The target is an octanoyltransferase from Enterobacteriaceae, an enzyme of lipoic acid biosynthesis.

Target sequence: MLNNIGLVIRQLDLQPYERVALAMHSFTDKRHAASDDEIWLVQHPQVFTNGQAGNNAPALQTSSIPMIKTDRGGKLTFHGPGQQIIYILLDLRRRRLGVRDLVTLLESMIIATLANFSISAHARANAPGVYVGADKICSIGLRIYKGCSLHGLALNVAMDLSPFLLISPCGYAGLRMTQVKDLSPGTGIDDVIPVLLAKCRQQLETTASEIQDWDPLQYGV

Starting minibinder, 85 residues: NDDEEDEEKIIDLKIEYETMIYDINLTIFAIGEDIAALAKADGELAEALIKEIEELVKQLEKQIEDFEEFLEFMVKELKKIAKRR

The predicted pose of the binder on its target:
Amino acid sequence: MLNNIGLVIRQLDLQPYERVALAMHSFTDKRHAASDDEIWLVQHPQVFTNGQAGNNAPALQTSSIPMIKTDRGGKLTFHGPGQQIIYILLDLRRRRLGVRDLVTLLESMIIATLANFSISAHARANAPGVYVGADKICSIGLRIYKGCSLHGLALNVAMDLSPFLLISPCGYAGLRMTQVKDLSPGTGIDDVIPVLLAKCRQQLETTASEIQDWDPLQYGV
Amino acid sequence: NDDEEDEEKIIDLKIEYETMIYDINLTIFAIGEDIAALAKADGELAEALIKEIEELVKQLEKQIEDFEEFLEFMVKELKKIAKRR
Repeated sequence: MLNNIGLVIRQLDLQPYERVALAMHSFTDKRHAASDDEIWLVQHPQVFTNGQAGNNAPALQTSSIPMIKTDRGGKLTFHGPGQQIIYILLDLRRRRLGVRDLVTLLESMIIATLANFSISAHARANAPGVYVGADKICSIGLRIYKGCSLHGLALNVAMDLSPFLLISPCGYAGLRMTQVKDLSPGTGIDDVIPVLLAKCRQQLETTASEIQDWDPLQYGV
Repeated sequence: NDDEEDEEKIIDLKIEYETMIYDINLTIFAIGEDIAALAKADGELAEALIKEIEELVKQLEKQIEDFEEFLEFMVKELKKIAKRR
């Protein structure tokens, strides 16, 4: 039995959501016991995604932003440029890691990252994600398929937050979103990524993985 | 061997158990969010929220049925392992 767990970190840059979602499923369908775990760093063009806990979401106002049904856990959310997404593709059986443990690990990783920018954040019981006061700064949505995780986290760094208001039932009545830039002025994605990756490597116990390119042809997308 | 297979099965059962609880908790949280939003809504928005709550309750009922079925299966599998030890 192989006890070495490799981790590959890939930089996807800006990619269409559906392309990456298909690639995640292709990777998970083809992986086996000896496959390395992977983390994908990605941003998406503006998109609403409706997860497995979302049904007929309340009617959106007229918007040119596409809406896509997805198999992620959770309800309707928004992605756009300036939101740093990390897709977390781990074999939980091999790591002996439950989904609750993974959520806690991801929350701790983000809290530690934000602390580097003097942002005091916390997690909430039974509500995956990271919060500053009452405002959400990082969304966490996972799916476990064949004992492997899919999807991951979305950290709001320097983005247009206004589309989140379109998916809140009463505008300001729902959960408010915040971002790193609003709490640490002058901080952008390029400042956050190195700190975030250092915390990812620390939490997932890898020290040697070089960031690799992402090739959609490997996943048929 | 049988001991290694039993350990792998226990790990698989634990992962499925925790995954089902995670999914149930997400549905419960989503219902709670909609209830809180409904308290501040009227008209078409209130009607849409009620419909969404109804669908989430149906989803939760199915998830609970599936979880009960899984628990029965899990206990049977754990009993088989206990007999071998």

The target's site runs from a basic patch at R93 and R96, across a hydrophobic surface around V99, V103, P128 and I144, to loops carrying A53, K75 and P169. The binder lays its first helix along this path, while its second meets the loops. All structures and effects on binding here are inferred by computation, not observed. Below, residues belong to the binder unless marked as the target's.

## Round 1: Position 7

E7D is predicted to be tolerated. E7, early in the first helix, forms a salt bridge with target R96 that the shorter aspartate does not maintain. The bridge therefore seems to contribute little. With nothing gained, the starting sequence remains the working design.

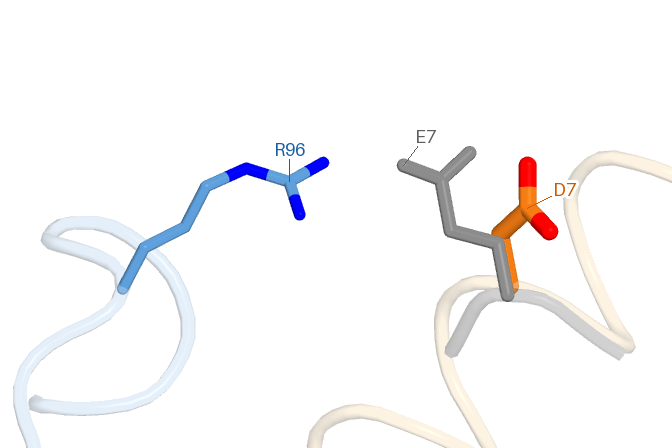
E7D beside target R96, with the old side chain gray, the new one orange and the target blue. These views use one predicted model apiece and draw its polar contacts as dashes; the text goes by what most predictions agree on, which may be fewer bonds.

## Round 2: Positions 7, 8, 30 and 49

With E7A/E8P/A30D/L49D, predicted affinity decreases, and the changes are dropped. E7 pairs with target R96 and A30 rests against target K75 beforehand, but the variant cannot be placed reliably. A helical proline and a charge replacing leucine could both disturb the fold.

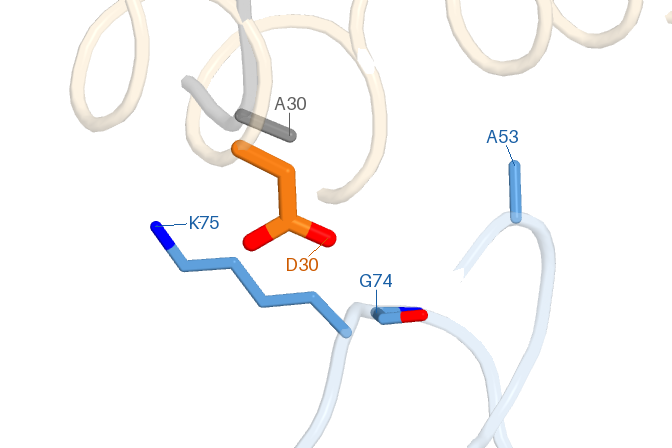
A30D near target A53, G74 and K75.

## Round 3: Position 8

E8Q leaves predicted affinity essentially unchanged and is not kept. E8 has no lasting contact, and glutamine only grazes target R93, suggesting that this charge is peripheral to the interface.

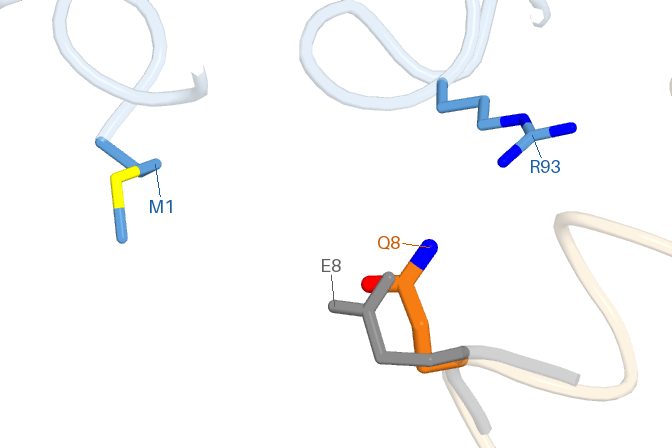
E8Q with target M1 and R93.

## Round 4: Position 59

Q59L is predicted to be tolerated, but is not carried forward. This second-helix position trades a hydrogen bond to the backbone of target Q52 for packing against target A53, while L26 loses touch with target G73. The exchange appears roughly even.

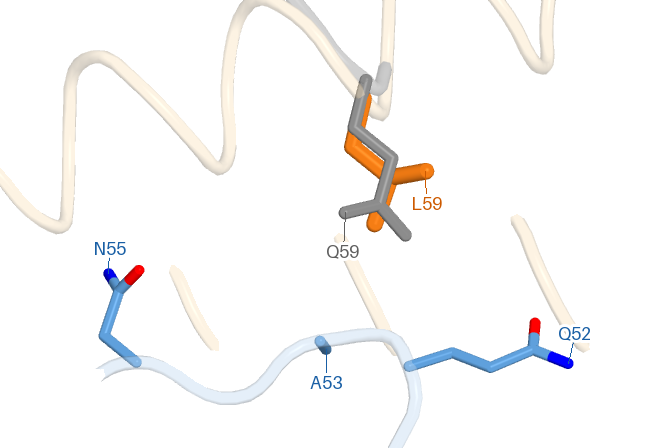
Q59L beside target Q52, A53 and N55.

## Round 5: Positions 11, 18, 22 and 52

I11E/E18V/Y22V/E52A is far less likely to bind, by the model, and is discarded. No dependable placement emerges. In the working design, Y22 covers target V99 and V103 and hydrogen-bonds to the backbone of target L142, while E52 pairs with target K75. Losing that ring and that charge is a plausible cause, though neither change is isolated.

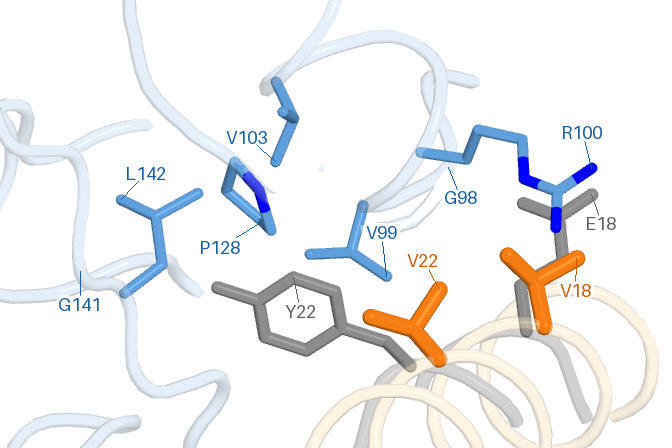
Y22V and E18V, overlaid on the earlier pose, near target G98, V99, V103 and L142.

## Round 6: Positions 18, 40, 41 and 55

E18A/K40Q/A41L/E55R is about as likely to bind as the working design, by the model, and is set aside. Q40 now meets target Y172, L41 in the connecting loop meets target C170, and R55 hydrogen-bonds to the backbone of target G54. The contacts do not explain why nothing is gained.

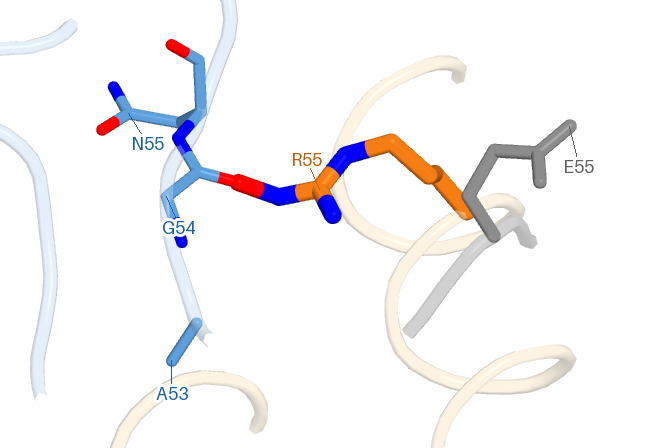
E55R beside target A53, G54 and N55.

## Round 7: Positions 11, 15 and 34

I11N/I15N/D34Y is predicted to be severely damaging and is rejected. Originally, I11 lies against target R93 and R96, I15 lies against target L92 and R93, and D34 pairs with target K75. The variant has no convincing bound arrangement, perhaps because nonpolar packing and a salt bridge are removed together.

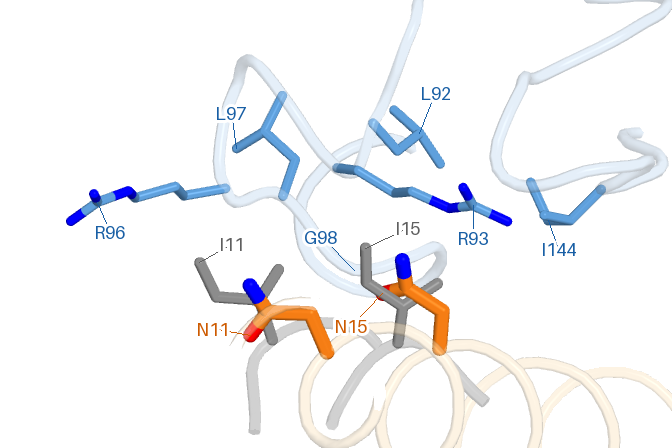
I15N and I11N near target L92, R93 and R96.

## Round 8: Positions 19, 21 and 29

For T19L/I21W/F29W, predicted affinity decreases sharply, so the working design stands. T19 normally sits against target I144, I21 skims target R100, and F29 covers target A127. All the replacements are larger, so crowding may explain why the variant cannot be positioned with confidence.

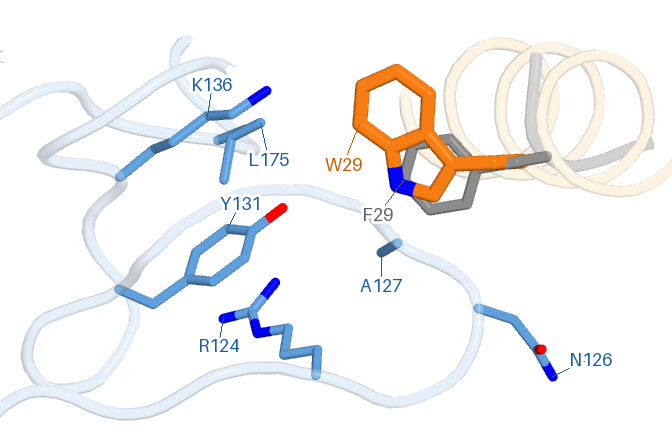
F29W near target N126, A127 and Y131.

## Round 9: Position 30

A30Y is predicted to be advantageous and enters the working design. Alanine reaches only target K75, whereas tyrosine also spans target A53 and G74. A flat ring suits the exposed surface of such small loop residues, and this added packing probably outweighs the lost contact between L26 and target G73.

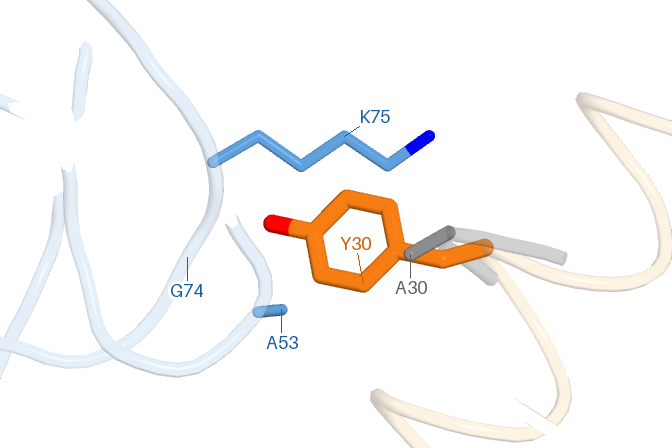
A30Y with target A53, G74 and K75.

## Round 10: Positions 19, 22, 29 and 52

T19M/Y22L/F29H/E52L is much less likely to bind, by the model, and is dropped. L22 keeps the tyrosine's contact with target P128 but gives up target V99 and V103, and L26 slips off target P128. L52 meets target P169 but cannot pair with target K75. New contacts from I15 and E18 apparently fail to compensate.

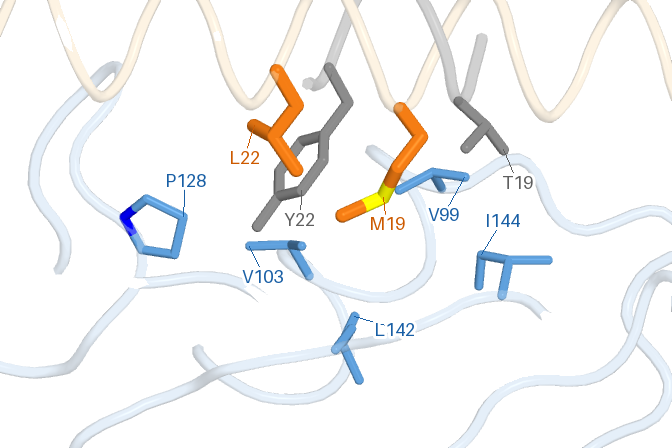
Y22L and T19M among target V99, V103, P128, L142 and I144.

## Round 11: Positions 7, 30, 52 and 59

E7M/Y30S/E52D/Q59N is predicted to be damaging and is not retained. D52 preserves the salt bridge with target K75, and positions 7 and 59 make little contact before or after. The likeliest cause is serine at 30, which merely brushes target K75 where tyrosine covers the neighboring loops too.

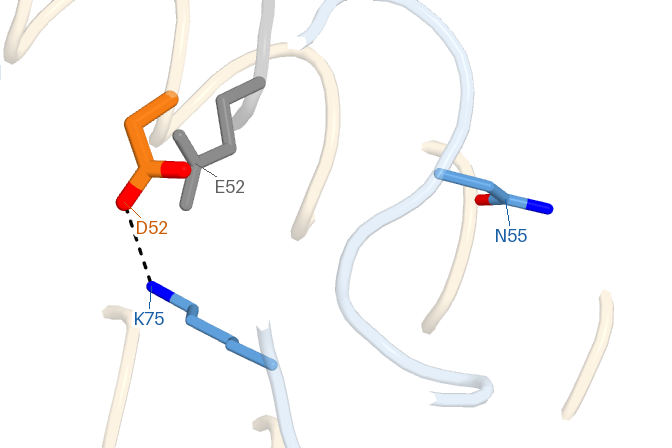
E52D with target N55 and K75.

## Round 12: Positions 22, 37 and 45

With Y22M/A37V/L45K, predicted affinity decreases greatly, and the variant is discarded. It removes the ring lying on target V99, V103 and P128, and puts a charge where L45 meets target P169 and C170. Either could be costly, but there is no trustworthy complex to inspect.

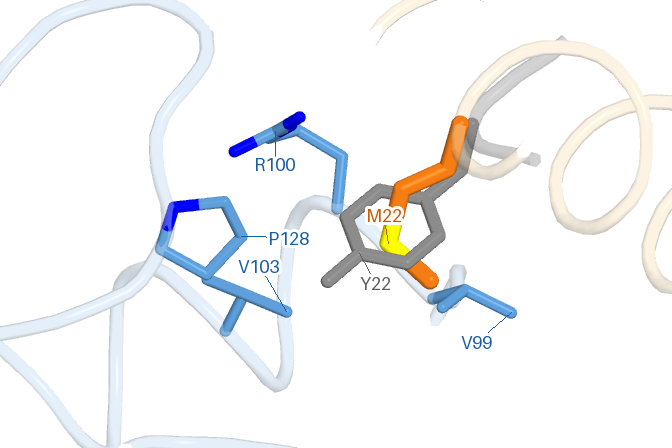
Y22M near target V99, R100, V103 and P128.

## Round 13: Positions 15, 26, 33 and 59

I15L/L26Y/E33W/Q59R is predicted to be strongly damaging and is rejected. Yet each new side chain extends its contacts: L15 to target G147, Y26 to target G73 and G74, W33 to target L175, and R59 to the backbone of target Q52. These contacts do not account for the loss.

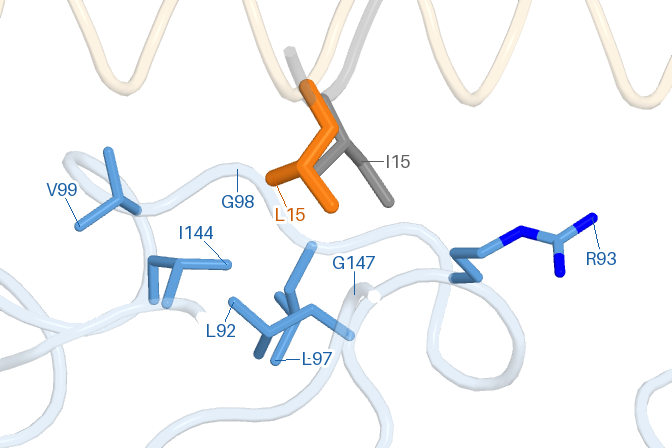
I15L among target L92, R93, I144 and G147.

## Round 14: Positions 19, 22 and 26

T19I/Y22R/L26R is far less likely to bind, by the model, and goes no further. Y22 and L26 cover the nonpolar patch formed by target V99, V103 and P128. Arginines would probably bury charge there, close to target R100, although the variant's placement is too uncertain to confirm this.

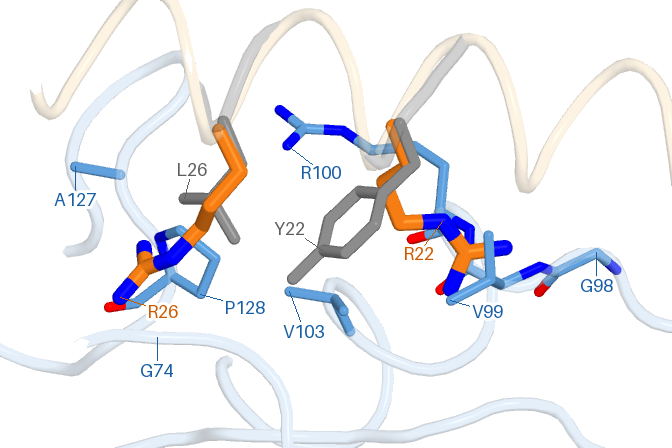
Y22R and L26R, overlaid on the earlier pose, near target V99, R100, V103 and P128.

## Round 15: Positions 45, 52 and 55

With L45I/E52D/E55H, predicted affinity increases, and all three changes join the working design. Where E55 has no stable partner, histidine hydrogen-bonds to the backbone of target A53 and G54 and lies against target G54 and N55. D52 keeps the bridge to target K75, and position 45 shifts from target P169 and C170 to target Y172. The histidine's fit against open loop backbone is an appealing explanation, but it is not tested alone.

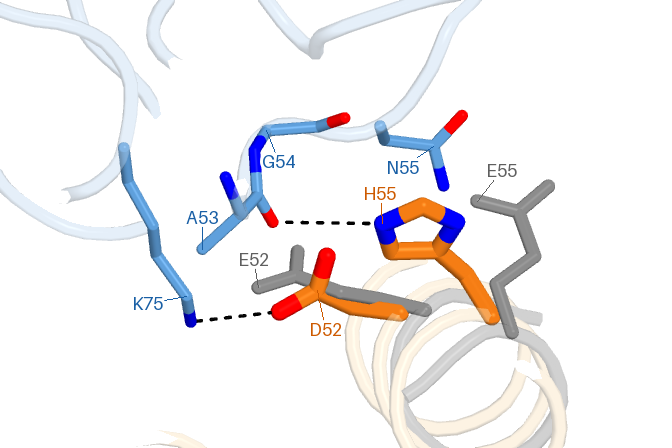
E55H and E52D with target A53, G54, N55 and K75.

## Round 16: Positions 18, 23, 25 and 59

E18V/D23F/N25D/Q59L is more likely to bind, by the model, and becomes the working design. D25 gains a salt bridge with target R100, and F23 lightly touches the target strand from L142 to I144. V18 stays marginal, L59 again swaps a hydrogen bond for packing against target A53, and I15 loses target L92. Since Q59L alone is neutral in round 4, the new charge pair or ring may supply the gain.

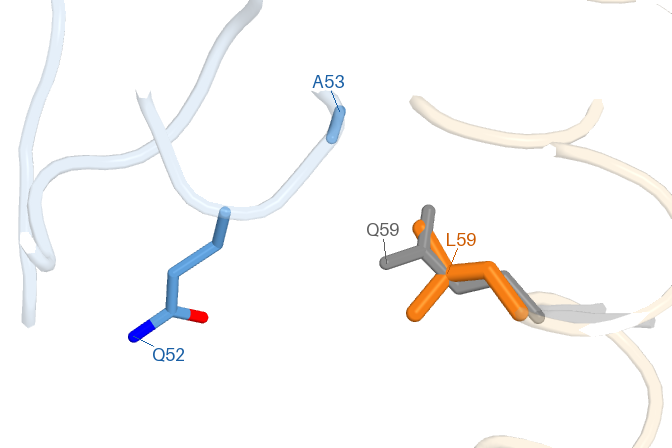
Q59L beside target Q52 and A53.

## Round 17: Positions 26, 52 and 56

L26G/D52E/L56M is predicted to be highly damaging and is dropped. E52 and M56 both stay engaged with target K75, whereas glycine gives up the leucine's contact with target P128. Suspicion falls on L26G, which could both leave a cavity and loosen the first helix.

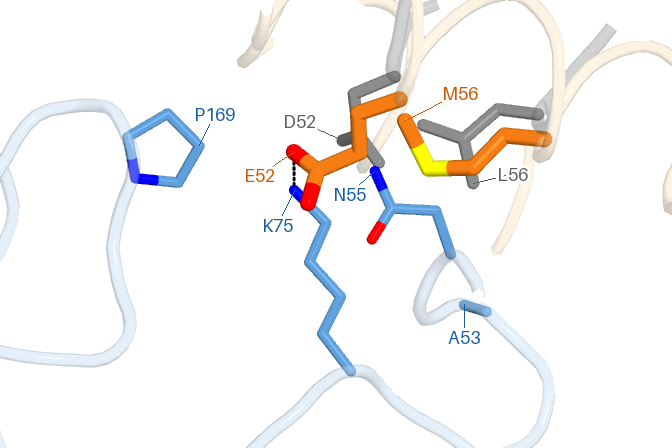
D52E and L56M near target A53, N55, K75 and P169.

## Round 18: Position 11

I11E is predicted to be tolerated, and the working design stays as it is. Glutamate loses the isoleucine's packing against target R93, but still lies along target R96 and adds a salt bridge to it. At this basic patch, charge pairing seems able to replace nonpolar contact.

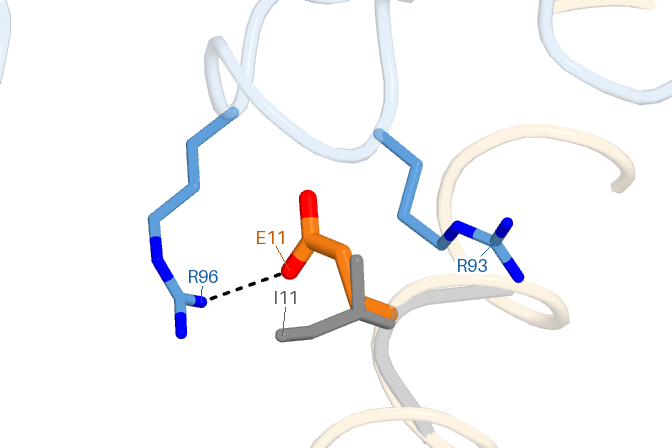
I11E with target R93 and R96.

## What the target asks of a binder

The best design comes from round 16 and carries E18V/D23F/N25D/A30Y/L45I/E52D/E55H/Q59L. It is far more likely to bind than the starting design, by the model.

Final sequence: NDDEEDEEKIIDLKIEYVTMIYFIDLTIFYIGEDIAALAKADGEIAEALIKDIEHLVKLLEKQIEDFEEFLEFMVKELKKIAKRR

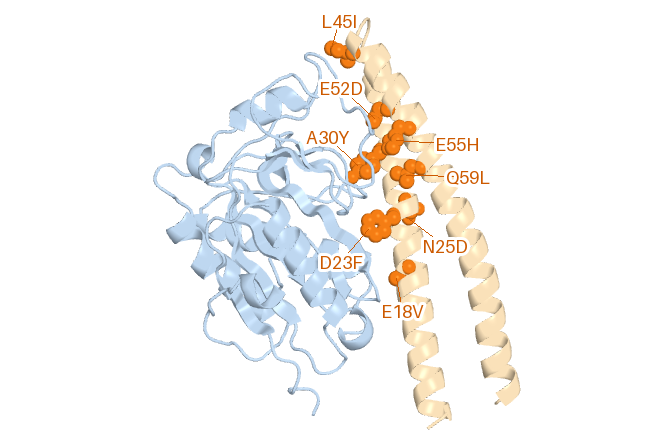
The final complex, with the target pale blue, the binder pale orange and side chains that differ from the start as orange spheres.

The predictions favor a first helix with tyrosine at 22 over target V99 and V103 and leucine at 26 on target P128, flanked by I15, T19 and F29. Tyrosine at 30, spanning target A53, G74 and K75, is the only gain traced to a single change.

Around this center, they favor acidic side chains facing the target's bases: D25 at target R100, and D34 with either acid at 52 around target K75. On the second helix, the preferred design sets histidine at 55 against the backbone of target A53 and G54, with L56 on target K75. Positions 7, 8, 11 and 59 each tolerate the single change tried there.

The predictions argue against replacing Y22 or L26, shrinking Y30, removing the acids around target K75, or adding bulk at several central positions at once. Each of these warnings rests on combined changes, so the cost of any one substitution remains uncertain.